Substitutions in a minibinder against a single-stranded DNA-binding protein

The target was a single-stranded DNA-binding protein from the Terrabacteria group.

Target sequence: MNKVILMGRLVRDPEVRYSQGEEPTAIARYTLAVDRRGTKKKDGEQKETDFITCIAFRKAGEFAEKYFHQGMRVLISGRIQT

Starting binder, the first baseline: QREPQVYARFAVAINNGNKRRLRRMLRIFRKIVEEEEEEEEDEEEEEEEFEEFEEIAERLLAEEQ

This is the structural model for those sequences.
């Protein structure tokens, strides 16, 4: 099982392109700024941010293109690929 | 060498504490999930995973209020 759930803020608008061929499909790329450890309610100063690159294909890519903008807080579920 | 990337399967914005907007976005994304189920064999598992995703989104929105 390869499953990732992340929440973070979009660093900038998604970059979207379409694949070439007879059925062009959307490929959206965007980066989330994700806090490493959830929020401490008390006196916590151990906040680090990870920048995670996310890729969305086809309809999920079109969704990101239409609805995601810089600064939005976004929740994703997906998988890690290399 | 390639850097690790996350391939986003489900995604929504949870800005503003706006419950109606979140529910609308989830409804839109549910149609995407339903269309993809027509092409994949694991439709039952995908539906369960999306329902979990919806619950997480609603919980996170409630925490912002």
């Amino acid at each position: 099982m390869n499953k990732v759930i992340l929440m973070g803020r979009l660093v900038r608008d998604p970059e979207v392109r379409y694949s070439q061929g007879e059925e062009p499909t959307a490929i959206a790329r965007y980066t989330l700024a994700v806090d490493r450890r959830g929020t401490k309610k008390k006196d916590g100063e151990q906040k680090e941010t990870d920048f995670i690159t996310c890729i969305a294909f086809r309809k999920a890519g079109e969704f990101a293109e239409k609805y995601f903008h810089q600064g939005m807080r976004v929740l994703i579920s997906g998988r890690i690929q290399t | 060498q390639r850097e690790p990337q996350v391939y986003a399967r489900f995604a929504v914005a949870i800005n503003n504490g706006n419950k109606r907007r979140l529910r609308r976005m989830l409804r839109i994304f549910r149609k995407i999930v339903e269309e993809e189920e027509e092409e994949e064999e694991d439709e039952e598992e995908e539906e369960e995973e999306f329902e979990e995703f919806e619950e997480i989104a609603e919980r996170l929105l409630a925490e912002e209020q």

All structures and binding outcomes below were predicted computationally, and none was measured experimentally.

Step 1 introduced R9F/A13R/E64R. In the binder's strand, R9 made a backbone hydrogen bond with target S77 and A13 grazed target M72, while E64 in the second helix formed a salt bridge with target R73. Against the baseline, the variant was predicted to lose on binding. F9 gained contact with target G78 and R79, and R13 with target M72, but R64 placed a positive charge beside target R73, and that repulsion may have outweighed the added packing.

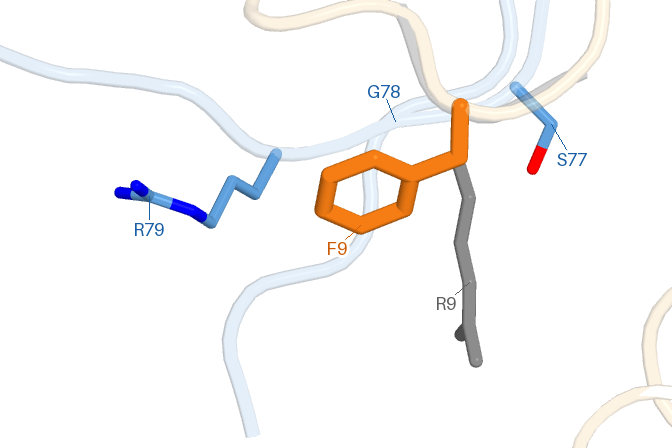
R9F, with the old side chain in gray, the new one in orange, and target S77, G78 and R79 in blue. Here and below, any dashes link polar atoms that lie close in one sampled model; a bond that most other predictions lack is treated as absent in the text.

Step 2 made A8V/A13P/I28E. Binder A8 held target I55 through its backbone, A13 made only glancing contacts, and I28 in the first helix lay against target F63 and Y67. Predicted binding improved, and this variant became the baseline. V8 packed against target I55 and A56, and P13 against target F63, F68 and M72, while E28 retained target Y67. Fuller coverage of these nonpolar surfaces probably helped, although no substitution was isolated.

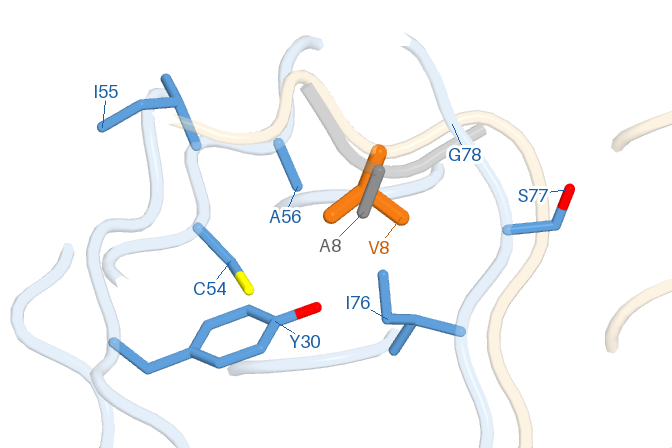
A8V beside target C54, I55, A56 and I76.

Step 3 concerned I32T/F53Y/Q65D. Binder I32 touched target K59 and F63, F53 in the second helix covered target L75, I76 and S77, and terminal Q65 had no lasting partner. Relative to the baseline, predicted affinity was greatly lowered. T32 lost target F63, and Y53 lost target I76 while hydrogen bonding to the target's L75 backbone. Hydroxyl groups may have suited these largely hydrophobic sites poorly.

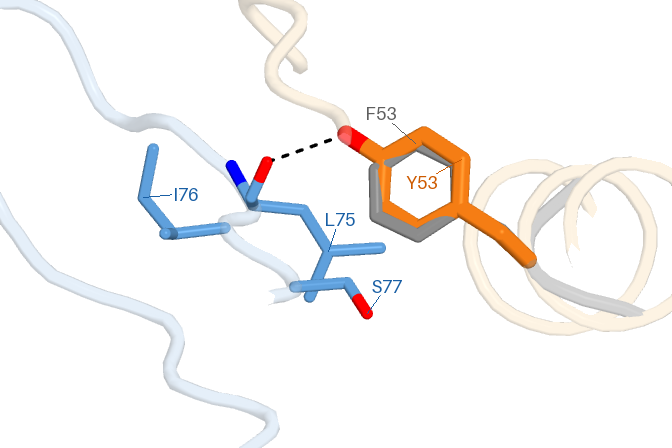
F53Y beside target L75, I76 and S77.

Step 4 tested Q5H/V6I/I56V. Binder Q5 rested on target T53 and I55, V6 on target V4, I52, I76 and G78, and I56 on target L75. The variant was predicted to bind less well than the baseline. H5 and V56 kept the same partners, and I6 additionally reached target L6, C54 and I80, so the contacts did not explain the loss.

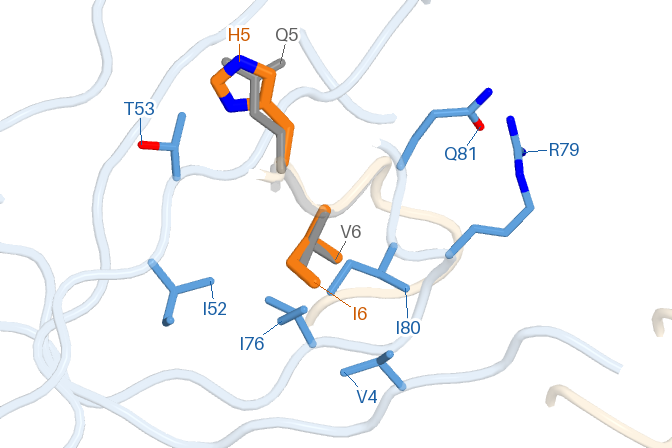
V6I and Q5H near target V4, I52, T53, I76 and Q81.

Step 5 altered the first helix with M25K/F29L/E35F. Binder M25 had met target Y67, F29 had packed against target A60 and F63, and E35 had skimmed target K59. Modelled binding became much worse. K25 stayed on target Y67 and F35 settled against target K59, but L29 scarcely reached target F63, suggesting that the lost aromatic packing mattered.

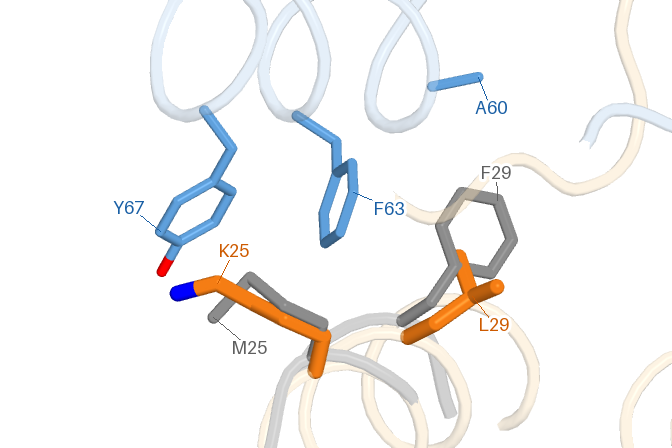
M25K and F29L near target A60, F63 and Y67.

Step 6 examined Q5H/V8A/P13A/F29A. Binder Q5 and V8 both contacted target I55, while P13 and F29 shared target F63. Predicted affinity fell far below the baseline. H5 preserved the glutamine's contacts, but the alanines gave up packing against target I55, A56, A60, F63 and M72, probably because methyl groups were too small to cover this surface.

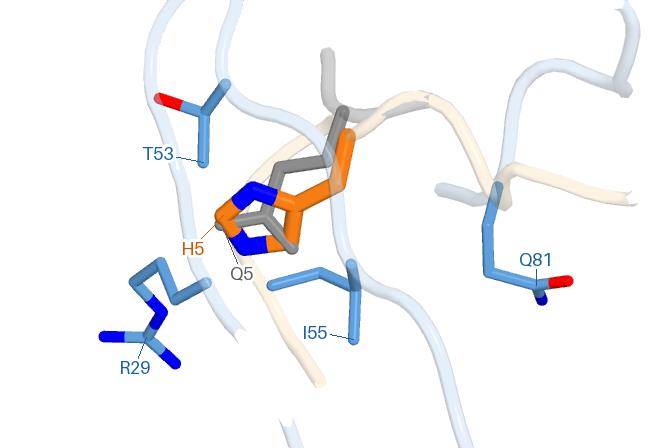
Q5H beside target T53, I55 and Q81.

Step 7 introduced F10L/N15V/L60K. Binder F10 lay on target S77, loop residue N15 brushed target M72, and L60 in the second helix covered target M7 and L75. Against the baseline, the variant was expected to lose heavily on binding. L10 kept its contacts, V15 had no stable partner, and K60 lost target L75. A charge on this nonpolar patch was a plausible cause.

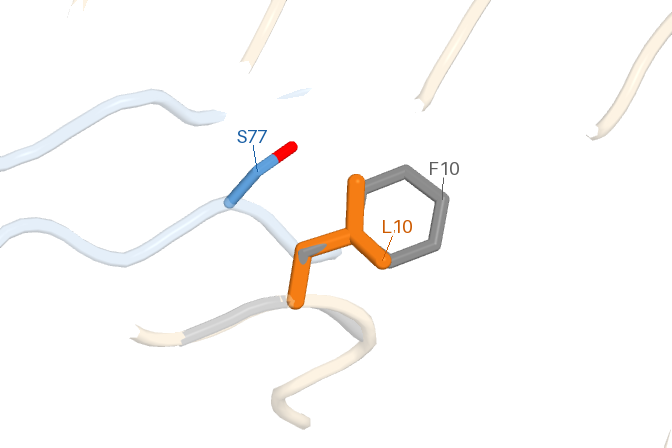
F10L beside target S77.

Step 8 made P13F/E28K/F53N. Binder P13 adjoined target F63, F68 and M72, E28 touched target Y67, and F53 spanned target L75 to S77. Computed binding worsened sharply. The binder shifted, and although F13 added target Y67, K28 disengaged and N53 only grazed target F57 and R58. Losing the hydrophobic side chain at binder position 53 may have unseated it.

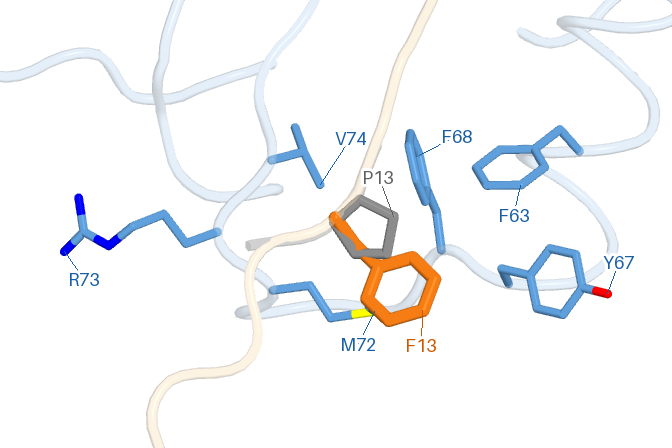
P13F among target F63, Y67, F68 and M72.

Step 9 concerned Q5N/F10M/N16D/Q65E. Binder Q5 contacted target T53 and I55, F10 packed against target S77, N16 skimmed target R73, and Q65 was free. Predicted affinity was much lower than the baseline's. N5 retained its partners, M10 kept only the backbone bond to target S77, and neither new acid engaged the target. The lost ring or the added negative charge could have contributed.

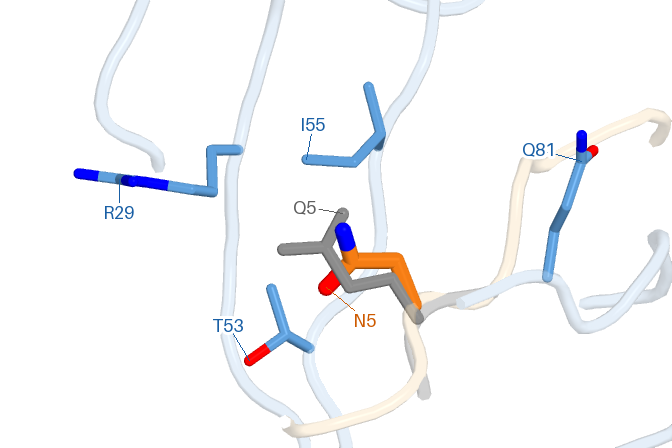
Q5N beside target T53, I55 and Q81.

Step 10 tested F10M/N16F/F29H/Q65R. Binder F10 rested on target S77 and F29 on target A60 and F63, whereas N16 and Q65 made little or no contact. The variant was predicted to trail the baseline by a wide margin. M10 lost its side-chain packing, H29 only brushed target F63, and F16 and R65 added nothing firm. Removing both interface phenylalanines was the probable cost.

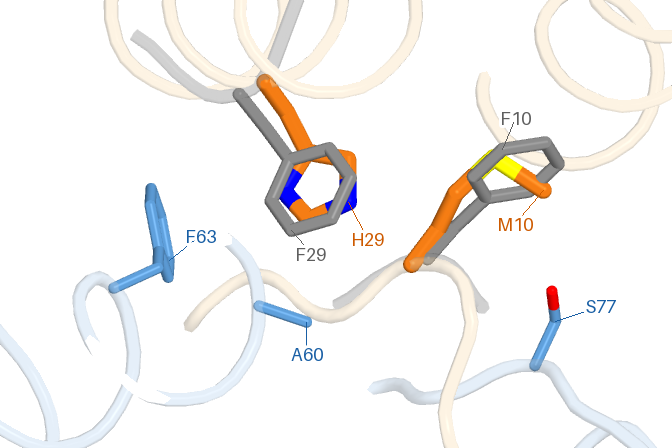
F10M and F29H near target A60, F63 and S77.

Step 11 applied Q5M/V8I/F53R. Binder Q5 and V8 shared target I55, and F53 lay across target L75 to S77. Predicted binding became much weaker. M5 kept its contacts and I8 added target C54 and I76, but R53 found no steady partner, the binder moved, and its E52 lost a salt bridge to target K3. Arginine probably could not replace the ring's nonpolar packing.

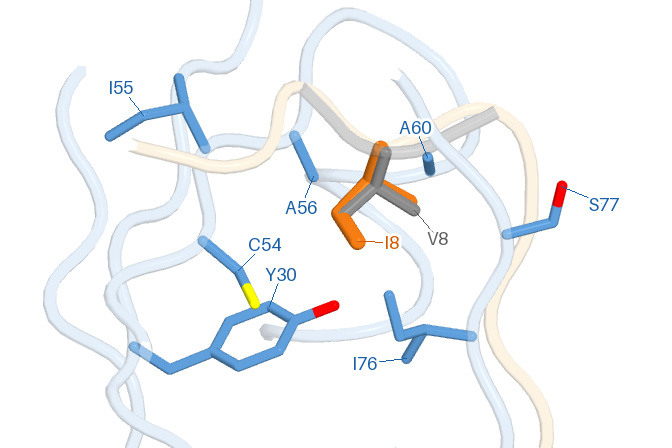
V8I beside target C54, I55, A56 and I76.

Step 12 examined R9K/V12A/E52P. Binder R9 and V12 made backbone bonds with target S77 and L75, respectively, and E52 paired with target K3. Relative to the baseline, expected affinity was greatly reduced. The binder could not be placed reliably, leaving its contacts unknown. Proline removed the acidic partner of target K3 and may also have distorted the second helix.

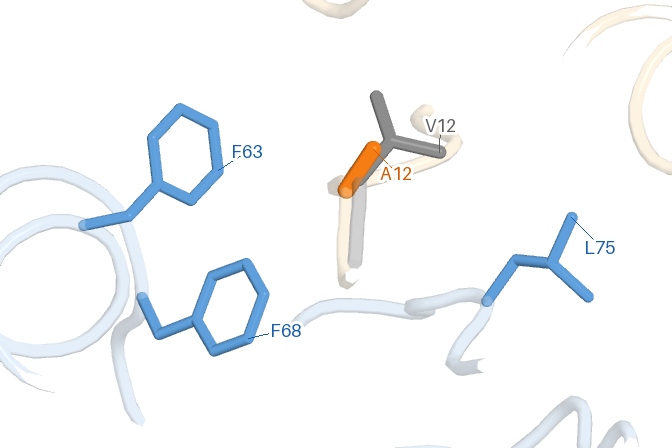
V12A with target F63, F68 and L75.

Step 13 introduced Q5H/R9L/N18P/E34L. Binder Q5 touched target T53 and I55 and paired with the target's Q81 backbone, R9 made only its backbone bond to target S77, and N18 and E34 had no lasting contacts. The variant was predicted to win on binding and became the baseline. H5 added packing and a hydrogen bond with target Q81, and L9 lay against target G78 and R79, while P18 and L34 remained unengaged. A closer fit along the strand may have helped, although Q5H had also appeared in losing variants.

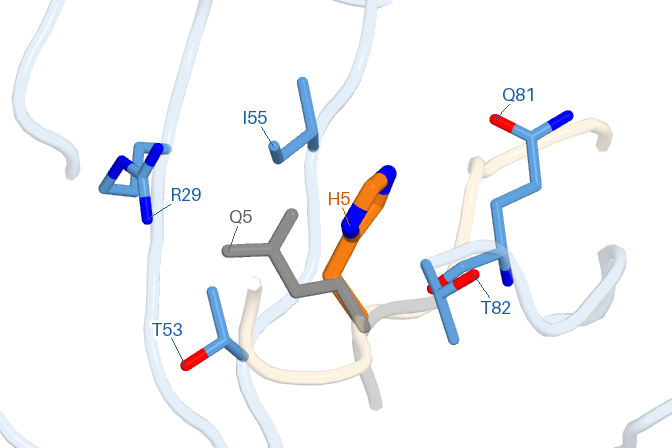
Q5H beside target T53, I55, Q81 and T82.

Step 14 made Y7M/M25Q/F29L/E64S. Binder Y7 packed against target F57 and Q81 and hydrogen bonded to target R58, while M25, F29 and E64 engaged target Y67, F63 and R73, respectively. Modelled binding deteriorated greatly. M7 lost the bond to target R58, Q25 and L29 largely withdrew, and S64 replaced a salt bridge with a hydrogen bond. These losses probably accumulated.

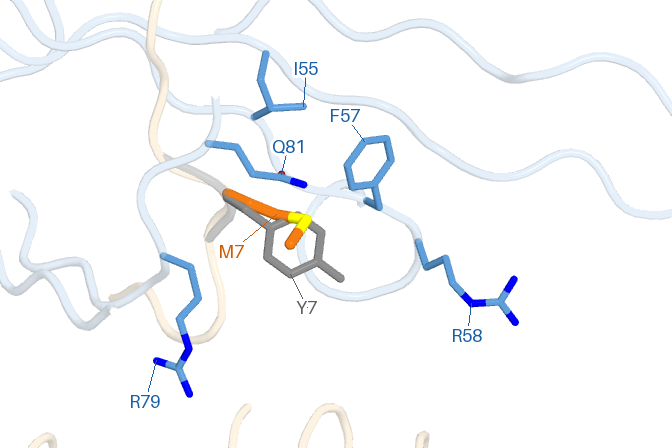
Y7M beside target F57, R58 and Q81.

Step 15 concerned Y7F/I14L/E52R/F53M. Binder Y7 bonded to target R58, I14 covered target M7 and R73 to L75, E52 paired with target K3, and F53 spanned target L75 to S77. Predicted affinity dropped far below the baseline. F7, L14 and M53 kept their packing partners, but the bonds to target R58 and K3 disappeared. Charge reversal near the target lysine was a likely contributor.

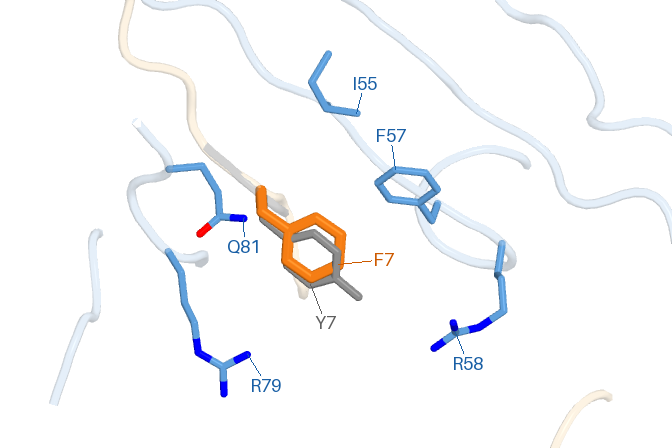
Y7F beside target F57, R58 and Q81.

Step 16 tested P4A/Y7R/E36D. Binder loop residues P4 and E36 lightly touched the target near T82 and K59, respectively, and Y7 engaged target F57, R58 and Q81. The variant was expected to tie on binding, and the baseline was kept. A4 and D36 stayed peripheral, and R7 preserved the packing and backbone pairing without bonding to target R58, suggesting that this bond was dispensable.

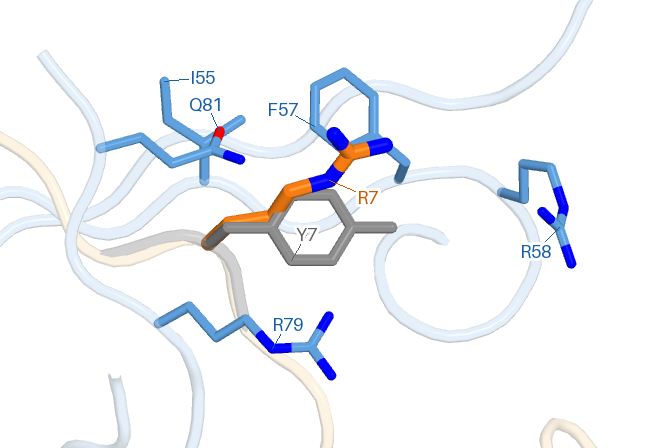
Y7R beside target F57, R58 and Q81.

Step 17 applied P13A/E28I/F29A/E64L. Binder P13, E28 and F29 all contacted target F63, E28 now also hydrogen bonded to target Y67, and E64 paired with target R73. Predicted binding got worse. I28, A29 and L64 still packed against the target, but A13 made only glancing contacts, and the hydrogen bond and salt bridge were gone. Any of these losses could have contributed.

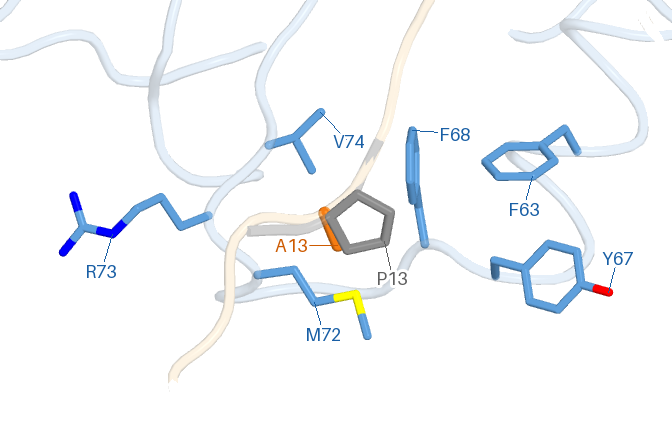
P13A among target F63, F68 and M72.

Step 18 examined L9M/F53W/L60R. Binder L9 lay on target G78 and R79, F53 on target L75 to S77, and L60 on target M7 and L75. Relative to the baseline, predicted affinity was greatly lowered. No dependable arrangement of the complex emerged, so crowding by tryptophan and an unfavorable charge at binder position 60 remained conjectures.

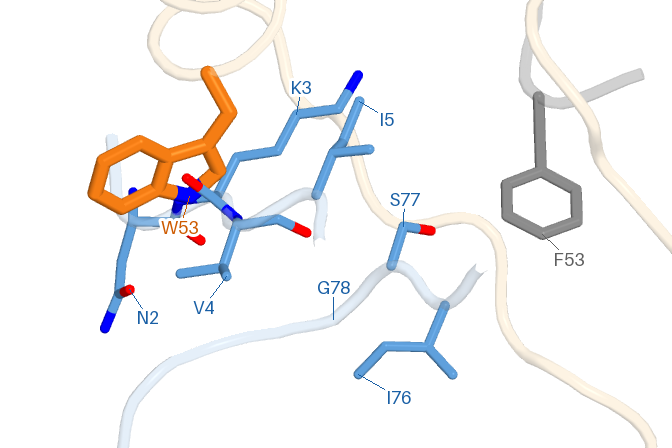
F53W laid onto the baseline's pose, near target K3, I5, I76 and S77.

The best design came from step 13 and carried Q5H/A8V/R9L/A13P/N18P/I28E/E34L. It was predicted to bind far better than the starting binder, with a confidently modelled interface.

Final sequence: QREPHVYVLFAVPINNGPKRRLRRMLREFRKIVLEEEEEEEDEEEEEEEFEEFEEIAERLLAEEQ

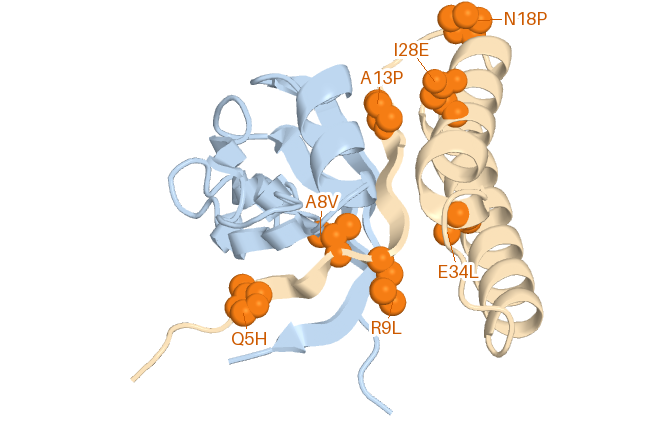
The final complex, with the target in pale blue, the binder in pale orange, and side chains that differ from the start as orange spheres.

Overall, the predictions favored a binder whose residues 5 to 14 paired through their backbone with the target strands around I55 and from R73 to Q81. They favored valine at binder position 8 and proline at 13 against nonpolar surfaces, and histidine at 5 and leucine at 9 near target G78 to Q81, while position 7 tolerated arginine. Hydrophobic support came from binder I14 and L60 on target M7 and L75, F29 on target F63, and F53 on target L75 to S77. Binder E52 and E64 complemented target K3 and R73.

The predictions disfavored variants that replaced binder F10, F29 or F53, put a positive charge at position 60, or removed the acid at 52 or 64, even when contacts were added elsewhere. Because substitutions were always made in groups, these preferences at individual positions remained inferences.